Researcher: What is the target, and where is the site?

Modeller: It is an HPt domain-containing protein from Rhodobacterales, and the site is a helical surface mixing hydrophobic and charged side chains. Every structure and binding outcome here is a computed prediction, not a measurement.

Researcher: The target sequence is: MSDPTIQITARNSALVDTTAVMGLERSLGTVRCREYVEETIFQITEKLAKLEGALGREDLKSAHDYTVSLIGLSARIGLIRMGMVASDLIEVLGQEDLTAAHAVGSRLIRLGEESLFSLVRLGGDGV

The binder, a nanobody numbered sequentially along its chain, starts as: EVQLVESGGGLVQPGRSLTLSCAASGFISDTDFMGWYRQAPGKQRELVAAIINGLPLYADSVKGRFTISRDNAKNSIYLQMNSLRPEDTALYYCAKAREPGGPLSLNSDYLYWGQGTQVTVSS

Folding the sequences together gives this model.
């Protein structure tokens, strides 16, 4: 069975800013861009798991640090909505509102999963 | 070299359940990308569910109905498919990244593929 040529769909999604990814591709080339995005995805998965754990322990200092990392990681590859919710979480963590932190944190984790799926789907949608 | 063998497909009525299995001939770990793709006749292959670094991810169309899981002791991943619908009818493929512990590949050239198992949901 022959391998299909991978075609990135230029679909604008509320979860992914495709202009950012296309800009990375122009700057780095296709191979380097895919490697950069994939490494960023791995780092995001790691930080989401750590954030979930920190919130479960009510360790707000660690949750804050992981959320700051997630803001930077989401910005690298155009995950606009994820970055916005991560910024909201920073605010509620600074207020030490545990109920809001759990609610916004759960939303961020779900949105992170949806955003990562959108990126993986773009790479796997071959011709 | 890794070989992936899917099983568990079949013909079922809408609303019923199936469990797909994918056995790998090589070692798998929590840091490997593994996932389930499906291809309906005349359509492009699409990602259904994936596990990346232990994190399960789902297409919107299957979220809440399908569950991906991994059993490292059996070198296998599974797809529990509940509340099946006619639009779930497809050839389901297992996929795994070629590099253990490496970055997720967004290119099909970087994935190992199984032969596929047919799921048909029909009255």
């Amino acid at each position: 069975m022959s391998d299909p040529t991978i075609q990135i769909t230029a679909r604008n999604s509320a979860l992914v800013d495709t202009t950012a990814v296309m800009g990375l591709e122009r700057s780095l080339g296709t191979v380097r861009c895919r490697e950069y995005v994939e490494e960023t995805i791995f780092q995001i998965t790691e930080k989401l798991a750590k954030l979930e754990g920190a919130l479960g322990r009510e360790d707000l200092k660690s949750a804050h640090d992981y959320t700051v990392s997630l803001i930077g990681l989401s910005a690298r590859i155009g995950l606009i909505r994820m970055g916005m919710v991560a910024s909201d979480l920073i605010e509620v963590l600074g207020q030490e509102d545990l109920t809001a932190a759990h609610a916004v944190g759960s939303r961020l984790i779900r949105l992170g999963e949806e955003s990562l799926f959108s990126l993986v789907r773009l790479g796997g949608d071959g011709v | 070299e890794v070989q992936l063998v899917e099983s568990g497909g079949g013909l079922v009525q809408p609303g019923r359940s199936l469990t797909l299995s994918c056995a790998a001939s090589g070692f798998i770990s929590d840091t490997d990308f593994m996932g389930w793709y499906r291809q309906a006749p005349g359509k492009q292959r699409e990602l259904v569910a994936a596990i990346i670094n232990g994190l399960p991810l789902y297409a919107d169309s299957v979220k809440g109905r399908f569950t991906i899981s991994r059993d490292n002791a059996k070198n296998s991943i599974y797809l529990q498919m509940n509340s099946l619908r006619p639009e779930d009818t497809a050839l389901y493929y297992c996929a795994k990244a070629r590099e253990p512990g490496g970055p997720l590949s967004l290119n099909s050239d970087y994935l190992y593929w199984g032969q596929g198992t047919q799921v048909t949901v029909s009255s």

What happens with Asn53Pro and Leu55Phe in its CDR2 loop, plus Asn107Ser in CDR3?

Modeller: The starting design, our reference until a mutant beats it, has no reliable placement, so the old residues' contacts are unknown. This mutant ranks lower. Its placement is also uncertain, leaving no contacts to explain the drop.

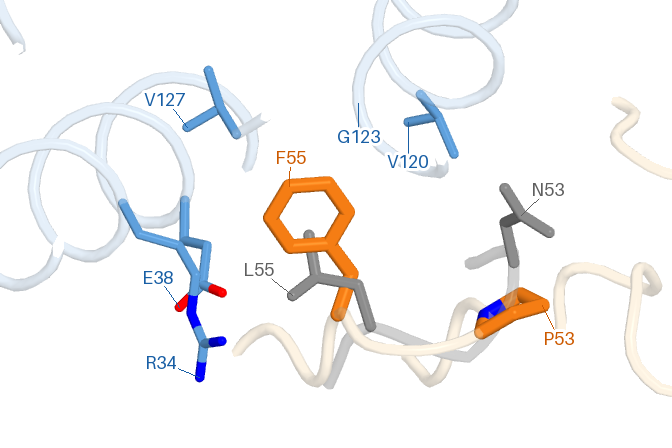
Leu55Phe and Asn53Pro near target Arg34, Glu38 and Val120, with the old binder overlaid on the new pose, old side chains gray, new ones orange and target residues blue. The close-ups each come from a single predicted structure, whose polar contacts are dashed; the description keeps to bonds found in a majority of the models.

Researcher: And Ala59His in CDR2, with Leu104Tyr and Leu106Ile in CDR3?

Modeller: Again the old residues have no assignable partners. The mutations are predicted to be tolerated, without gain. The pose remains unresolved, and the reference stays.

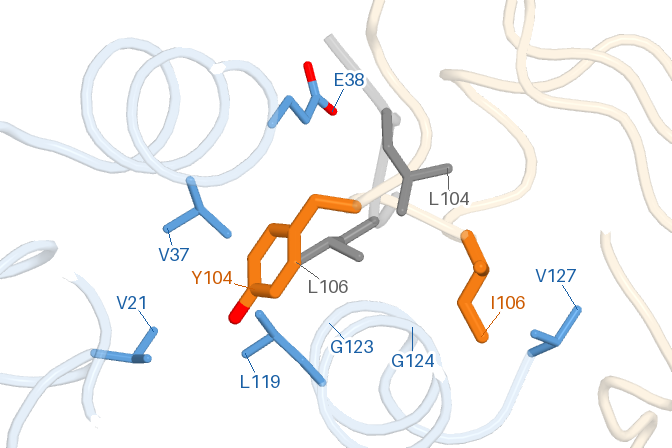
Leu104Tyr and Leu106Ile, overlaid on the new pose near target Val37, Glu38 and Leu119.

Researcher: What about Pro100Arg in CDR3?

Modeller: Pro100 has no known contacts. The mutant ranks higher and becomes the reference. The binder now has a credible pose, although Arg100 makes no consistent target contact. Removing proline's backbone constraint may let the loop settle differently, but the contacts do not establish a cause.

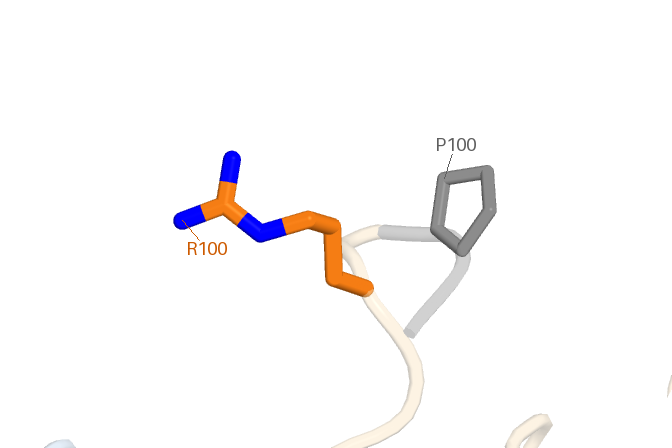
Pro100Arg, overlaid on the new pose, with no target residue near enough to draw.

Researcher: How does Leu55Asn fare?

Modeller: In the reference, Leu55 rests against target Thr45 and Glu113. Asparagine is expected to reduce affinity sharply. The pose becomes uncertain, perhaps because a short polar side chain cannot cover the same surface.

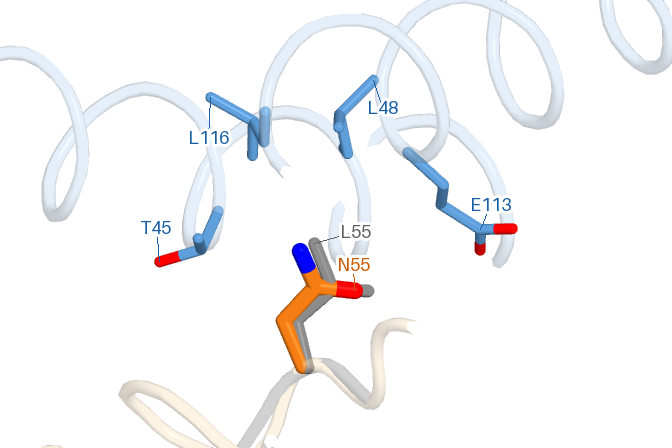
Leu55Asn, overlaid on the earlier pose near target Thr45, Leu48 and Glu113.

Researcher: And Asn53Pro alone?

Modeller: Asn53 lies against target Phe42 and hydrogen-bonds to Thr45. Proline is predicted to be very damaging. No dependable pose remains, plausibly because proline has no side-chain amide to supply that bond.

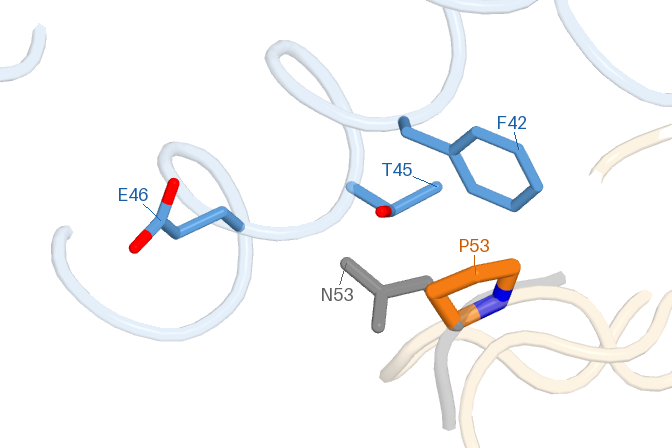
Asn53Pro, overlaid on the earlier pose near target Phe42, Thr45 and Glu46.

Researcher: What if Asn53Glu, Leu55Lys and Leu104His come together?

Modeller: Besides the CDR2 contacts just described, this involves Leu104, which nestles against target Val37, Glu38, Ile41 and Leu119 and makes backbone hydrogen bonds to Arg34 and Glu38. The mutant ranks far lower and cannot be placed reliably. Histidine may suit that largely hydrophobic patch poorly, but the blame cannot be divided.

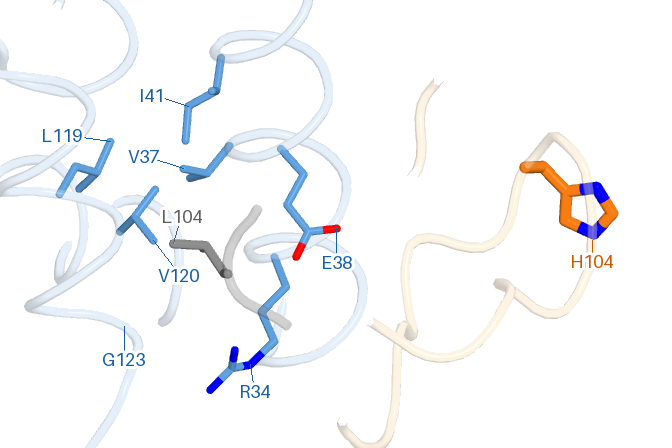
Leu104His, overlaid on the earlier pose near target Val37, Glu38, Ile41 and Leu119.

Researcher: What does Asn53His do?

Modeller: It replaces the amide that meets target Phe42 and Thr45. By the score it is far inferior, and its placement is doubtful. Histidine can hydrogen-bond, so asparagine's size and geometry probably matter too.

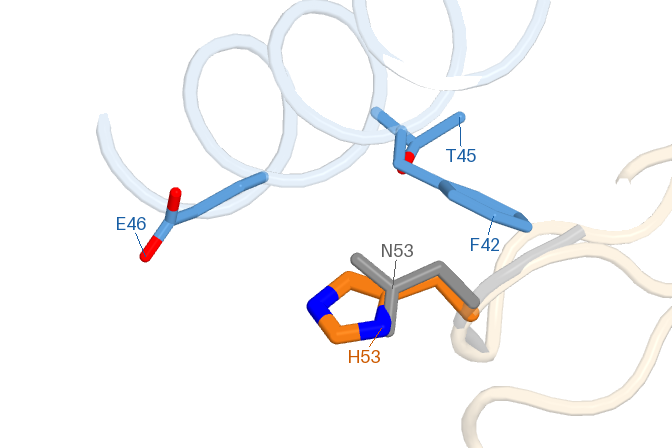
Asn53His beside target Phe42, Thr45 and Glu46.

Researcher: And Leu57Ile, further along CDR2?

Modeller: Leu57 touches target Glu113, Leu116 and Phe117. This mutant ranks lower. Isoleucine keeps Glu113 and Phe117 but loses Leu116, suggesting that branching nearer the backbone fits less well in this reference.

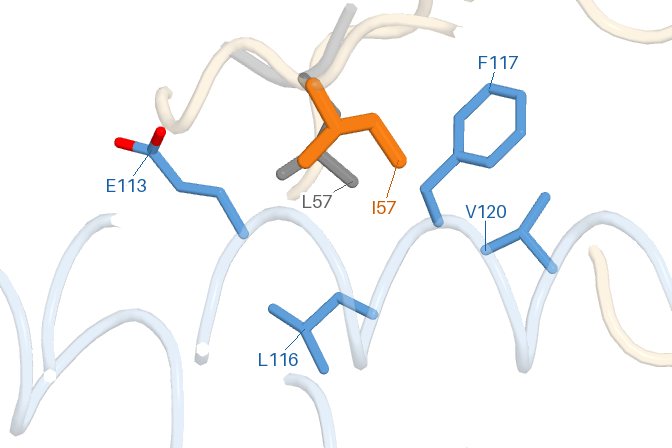
Leu57Ile beside target Glu113, Leu116 and Phe117.

Researcher: How about Leu55Thr, Leu104Glu and Asn107Ala?

Modeller: Leu55 sits on target Thr45 and Glu113, Leu104 on the patch around Ile41, and Asn107 only grazes Gly123. A large loss of affinity is expected, with no trustworthy pose. Putting glutamate near target Glu38 could cause repulsion, though that mutation is not isolated.

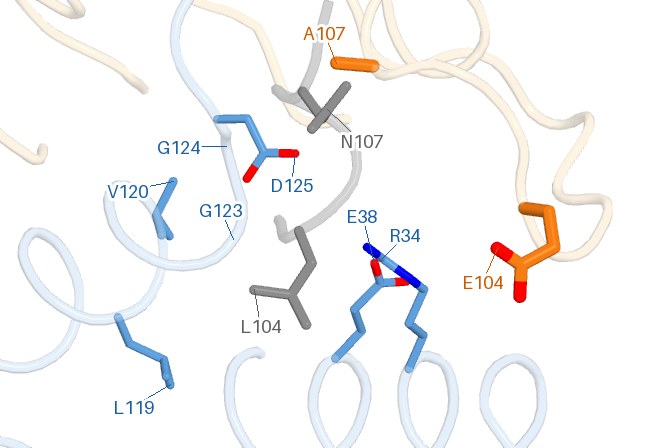
Leu104Glu and Asn107Ala, overlaid on the earlier pose near target Arg34, Glu38 and Gly123.

Researcher: What about Ser108Ala in CDR3?

Modeller: Ser108 contacts target Val127. The ranking is essentially unchanged, and the mutation is not kept. Alanine retains that contact, so the hydroxyl seems dispensable, although binder Trp113 loses its own contact with Val127.

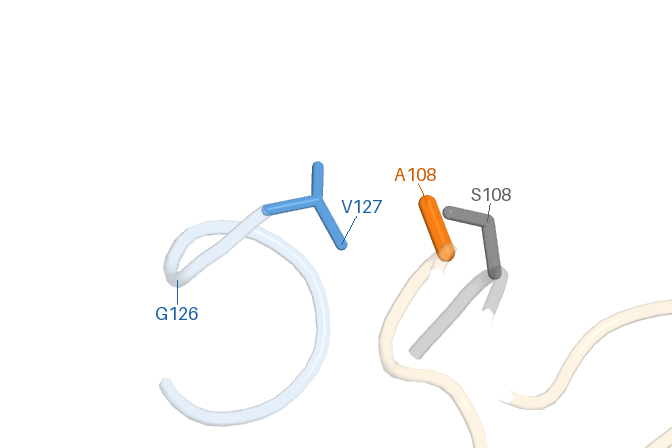
Ser108Ala beside target Gly126 and Val127.

Researcher: And Asn53Tyr?

Modeller: Asn53's partners are still target Phe42 and Thr45. Tyrosine ranks far lower, with no convincing placement. Like proline and histidine, it presumably cannot reproduce the compact amide's fit and hydrogen bond.

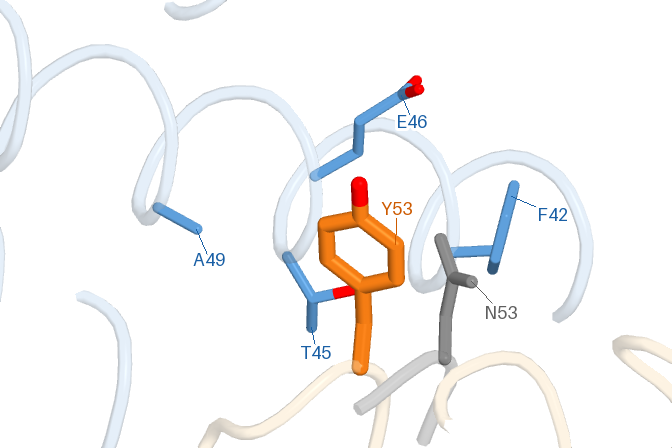
Asn53Tyr beside target Phe42, Thr45, Glu46 and Ala49.

Researcher: What happens with Leu55Arg?

Modeller: Leucine offers target Thr45 and Glu113 only nonpolar contact. Arginine is expected to enhance affinity greatly, and joins Arg100 in the new reference. It lies along target Leu48 and Glu113 and forms salt bridges with Glu52 and Glu113, while binder Ser108 leaves target Val127. Its long stem likely preserves packing while its charged tip reaches both acids. Lysine appeared here only with other mutations, so its own effect is unknown.

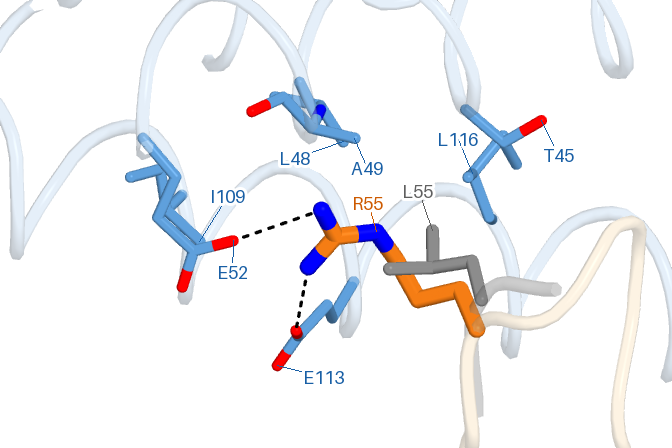
Leu55Arg beside target Thr45, Leu48, Glu52 and Glu113.

Researcher: And Leu106Ile alone?

Modeller: Leu106 just brushes target Val120 and Val127. The swap is predicted to be neutral and is not carried forward. Isoleucine settles against Val127, apparently an even trade between similar side chains.

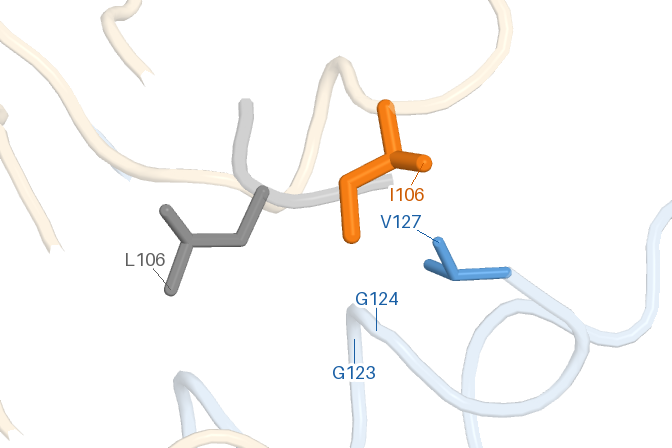
Leu106Ile, overlaid on the new pose near target Gly123, Gly124 and Val127.

Researcher: What of Arg55Leu and Pro56Thr in CDR2, with Tyr110Leu in CDR3?

Modeller: Arg55 bridges target Glu52 and Glu113, Pro56 skims Glu113, and Tyr110 has no regular partner. The mutant is far inferior by the score. Leu55 touches target Thr45, Leu48 and Glu113, but the salt bridges vanish; Thr56 and Leu110 engage as little as their predecessors. The pose shifts, and binder Leu104 loses packing against target Arg34 and Val37. Losing arginine is the likeliest cause, given its effect alone.

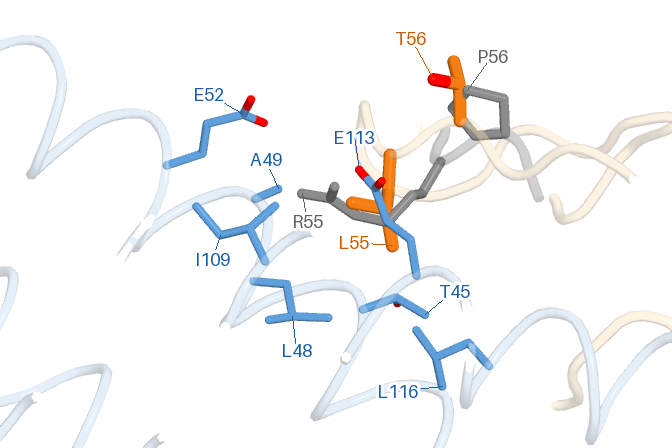
Arg55Leu and Pro56Thr beside target Thr45, Leu48, Glu52 and Glu113.

Researcher: How do Leu57Ile and Ala59Gly fare with Pro103Phe in CDR3?

Modeller: Leu57 meets target Glu113, Leu116 and Phe117, Ala59 meets Phe117, and Pro103 meets Glu38, Ile41 and Val120. The combination is predicted to be advantageous, and all three enter the reference. Ile57 keeps leucine's partners this time, while Gly59 scarcely reaches Phe117. Phe103 keeps proline's partners, adding target Phe42 and a backbone hydrogen bond to Glu38.

Binder Arg100 now forms a salt bridge with target Glu39 and leans on Phe42, though binder Asp60 approaches the like-charged target Glu114. Phenylalanine's ring and free backbone NH may help, but no single mutation can take the credit.

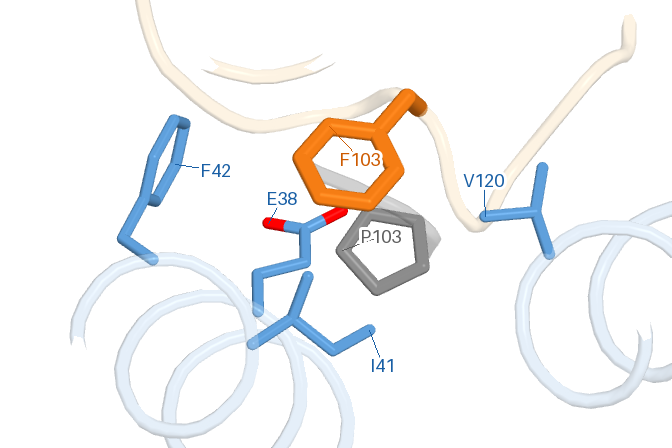
Pro103Phe, overlaid on the new pose near target Glu38, Ile41, Phe42 and Val120.

Researcher: And Phe103Arg?

Modeller: Phe103 covers target Glu38, Ile41, Phe42 and Val120, with that backbone bond to Glu38. The mutant ranks lower. Arginine instead forms a salt bridge with target Glu35, and the pose moves. Binder Leu106 gains contacts with target Glu38 and Val120, but binder Ile52 and Arg100 lose target Phe42, and the bridge to Glu39 breaks. The new charge pair apparently cannot repay those losses.

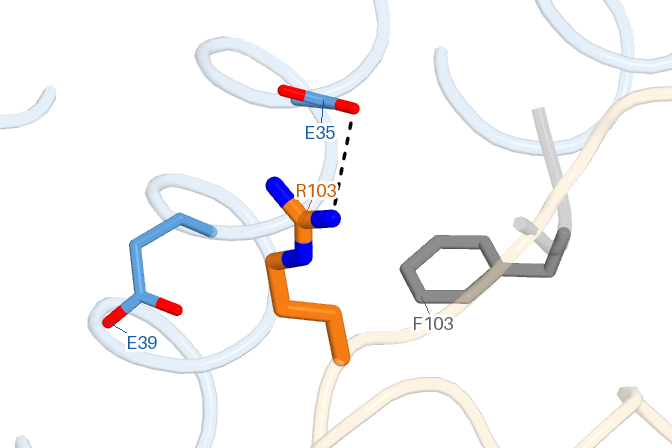
Phe103Arg, overlaid on the new pose near target Glu35 and Glu39.

Researcher: Which design is best overall?

Modeller: The one carrying Leu55Arg, Leu57Ile, Ala59Gly, Pro100Arg and Pro103Phe. It ranks far higher than the start and has a confidently predicted interface. Its sequence is: EVQLVESGGGLVQPGRSLTLSCAASGFISDTDFMGWYRQAPGKQRELVAAIINGRPIYGDSVKGRFTISRDNAKNSIYLQMNSLRPEDTALYYCAKARERGGFLSLNSDYLYWGQGTQVTVSS

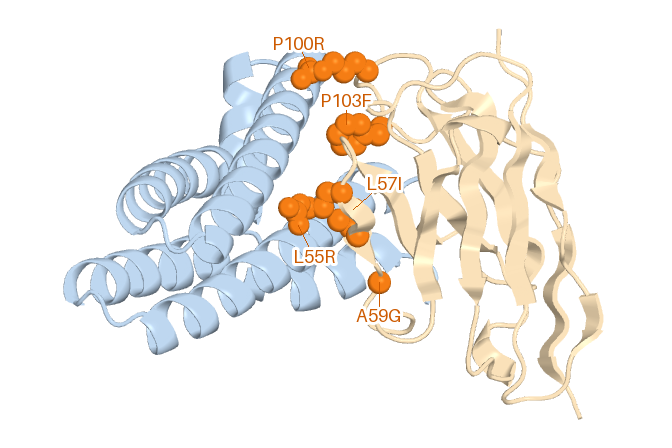
The whole final complex, with the target pale blue, the binder pale orange and side chains that differ from the start as orange spheres.

Researcher: What does this target want from a binder?

Modeller: In CDR2, the predictions favor a compact amide at 53 for target Phe42 and Thr45, arginine at 55 for Glu52 and Glu113, and an aliphatic side chain at 57 against Leu116 and Phe117, with leucine or isoleucine depending on context.

In CDR3, they favor Arg100 near target Glu39, and hydrophobic Phe103 and Leu104 over target Val37, Ile41, Phe42 and Val120, with the loop's backbone hydrogen-bonding to Glu38. Support for Leu104 comes only from contacts and combined mutants. Binder positions 106 and 108 tolerate conservative swaps.

They argue against proline or aromatic rings at 53, a short polar residue at 55, arginine at 103 and, less certainly, polar or charged residues at 104. Positive charge appears to pay where it reaches the target's acids without sacrificing hydrophobic packing.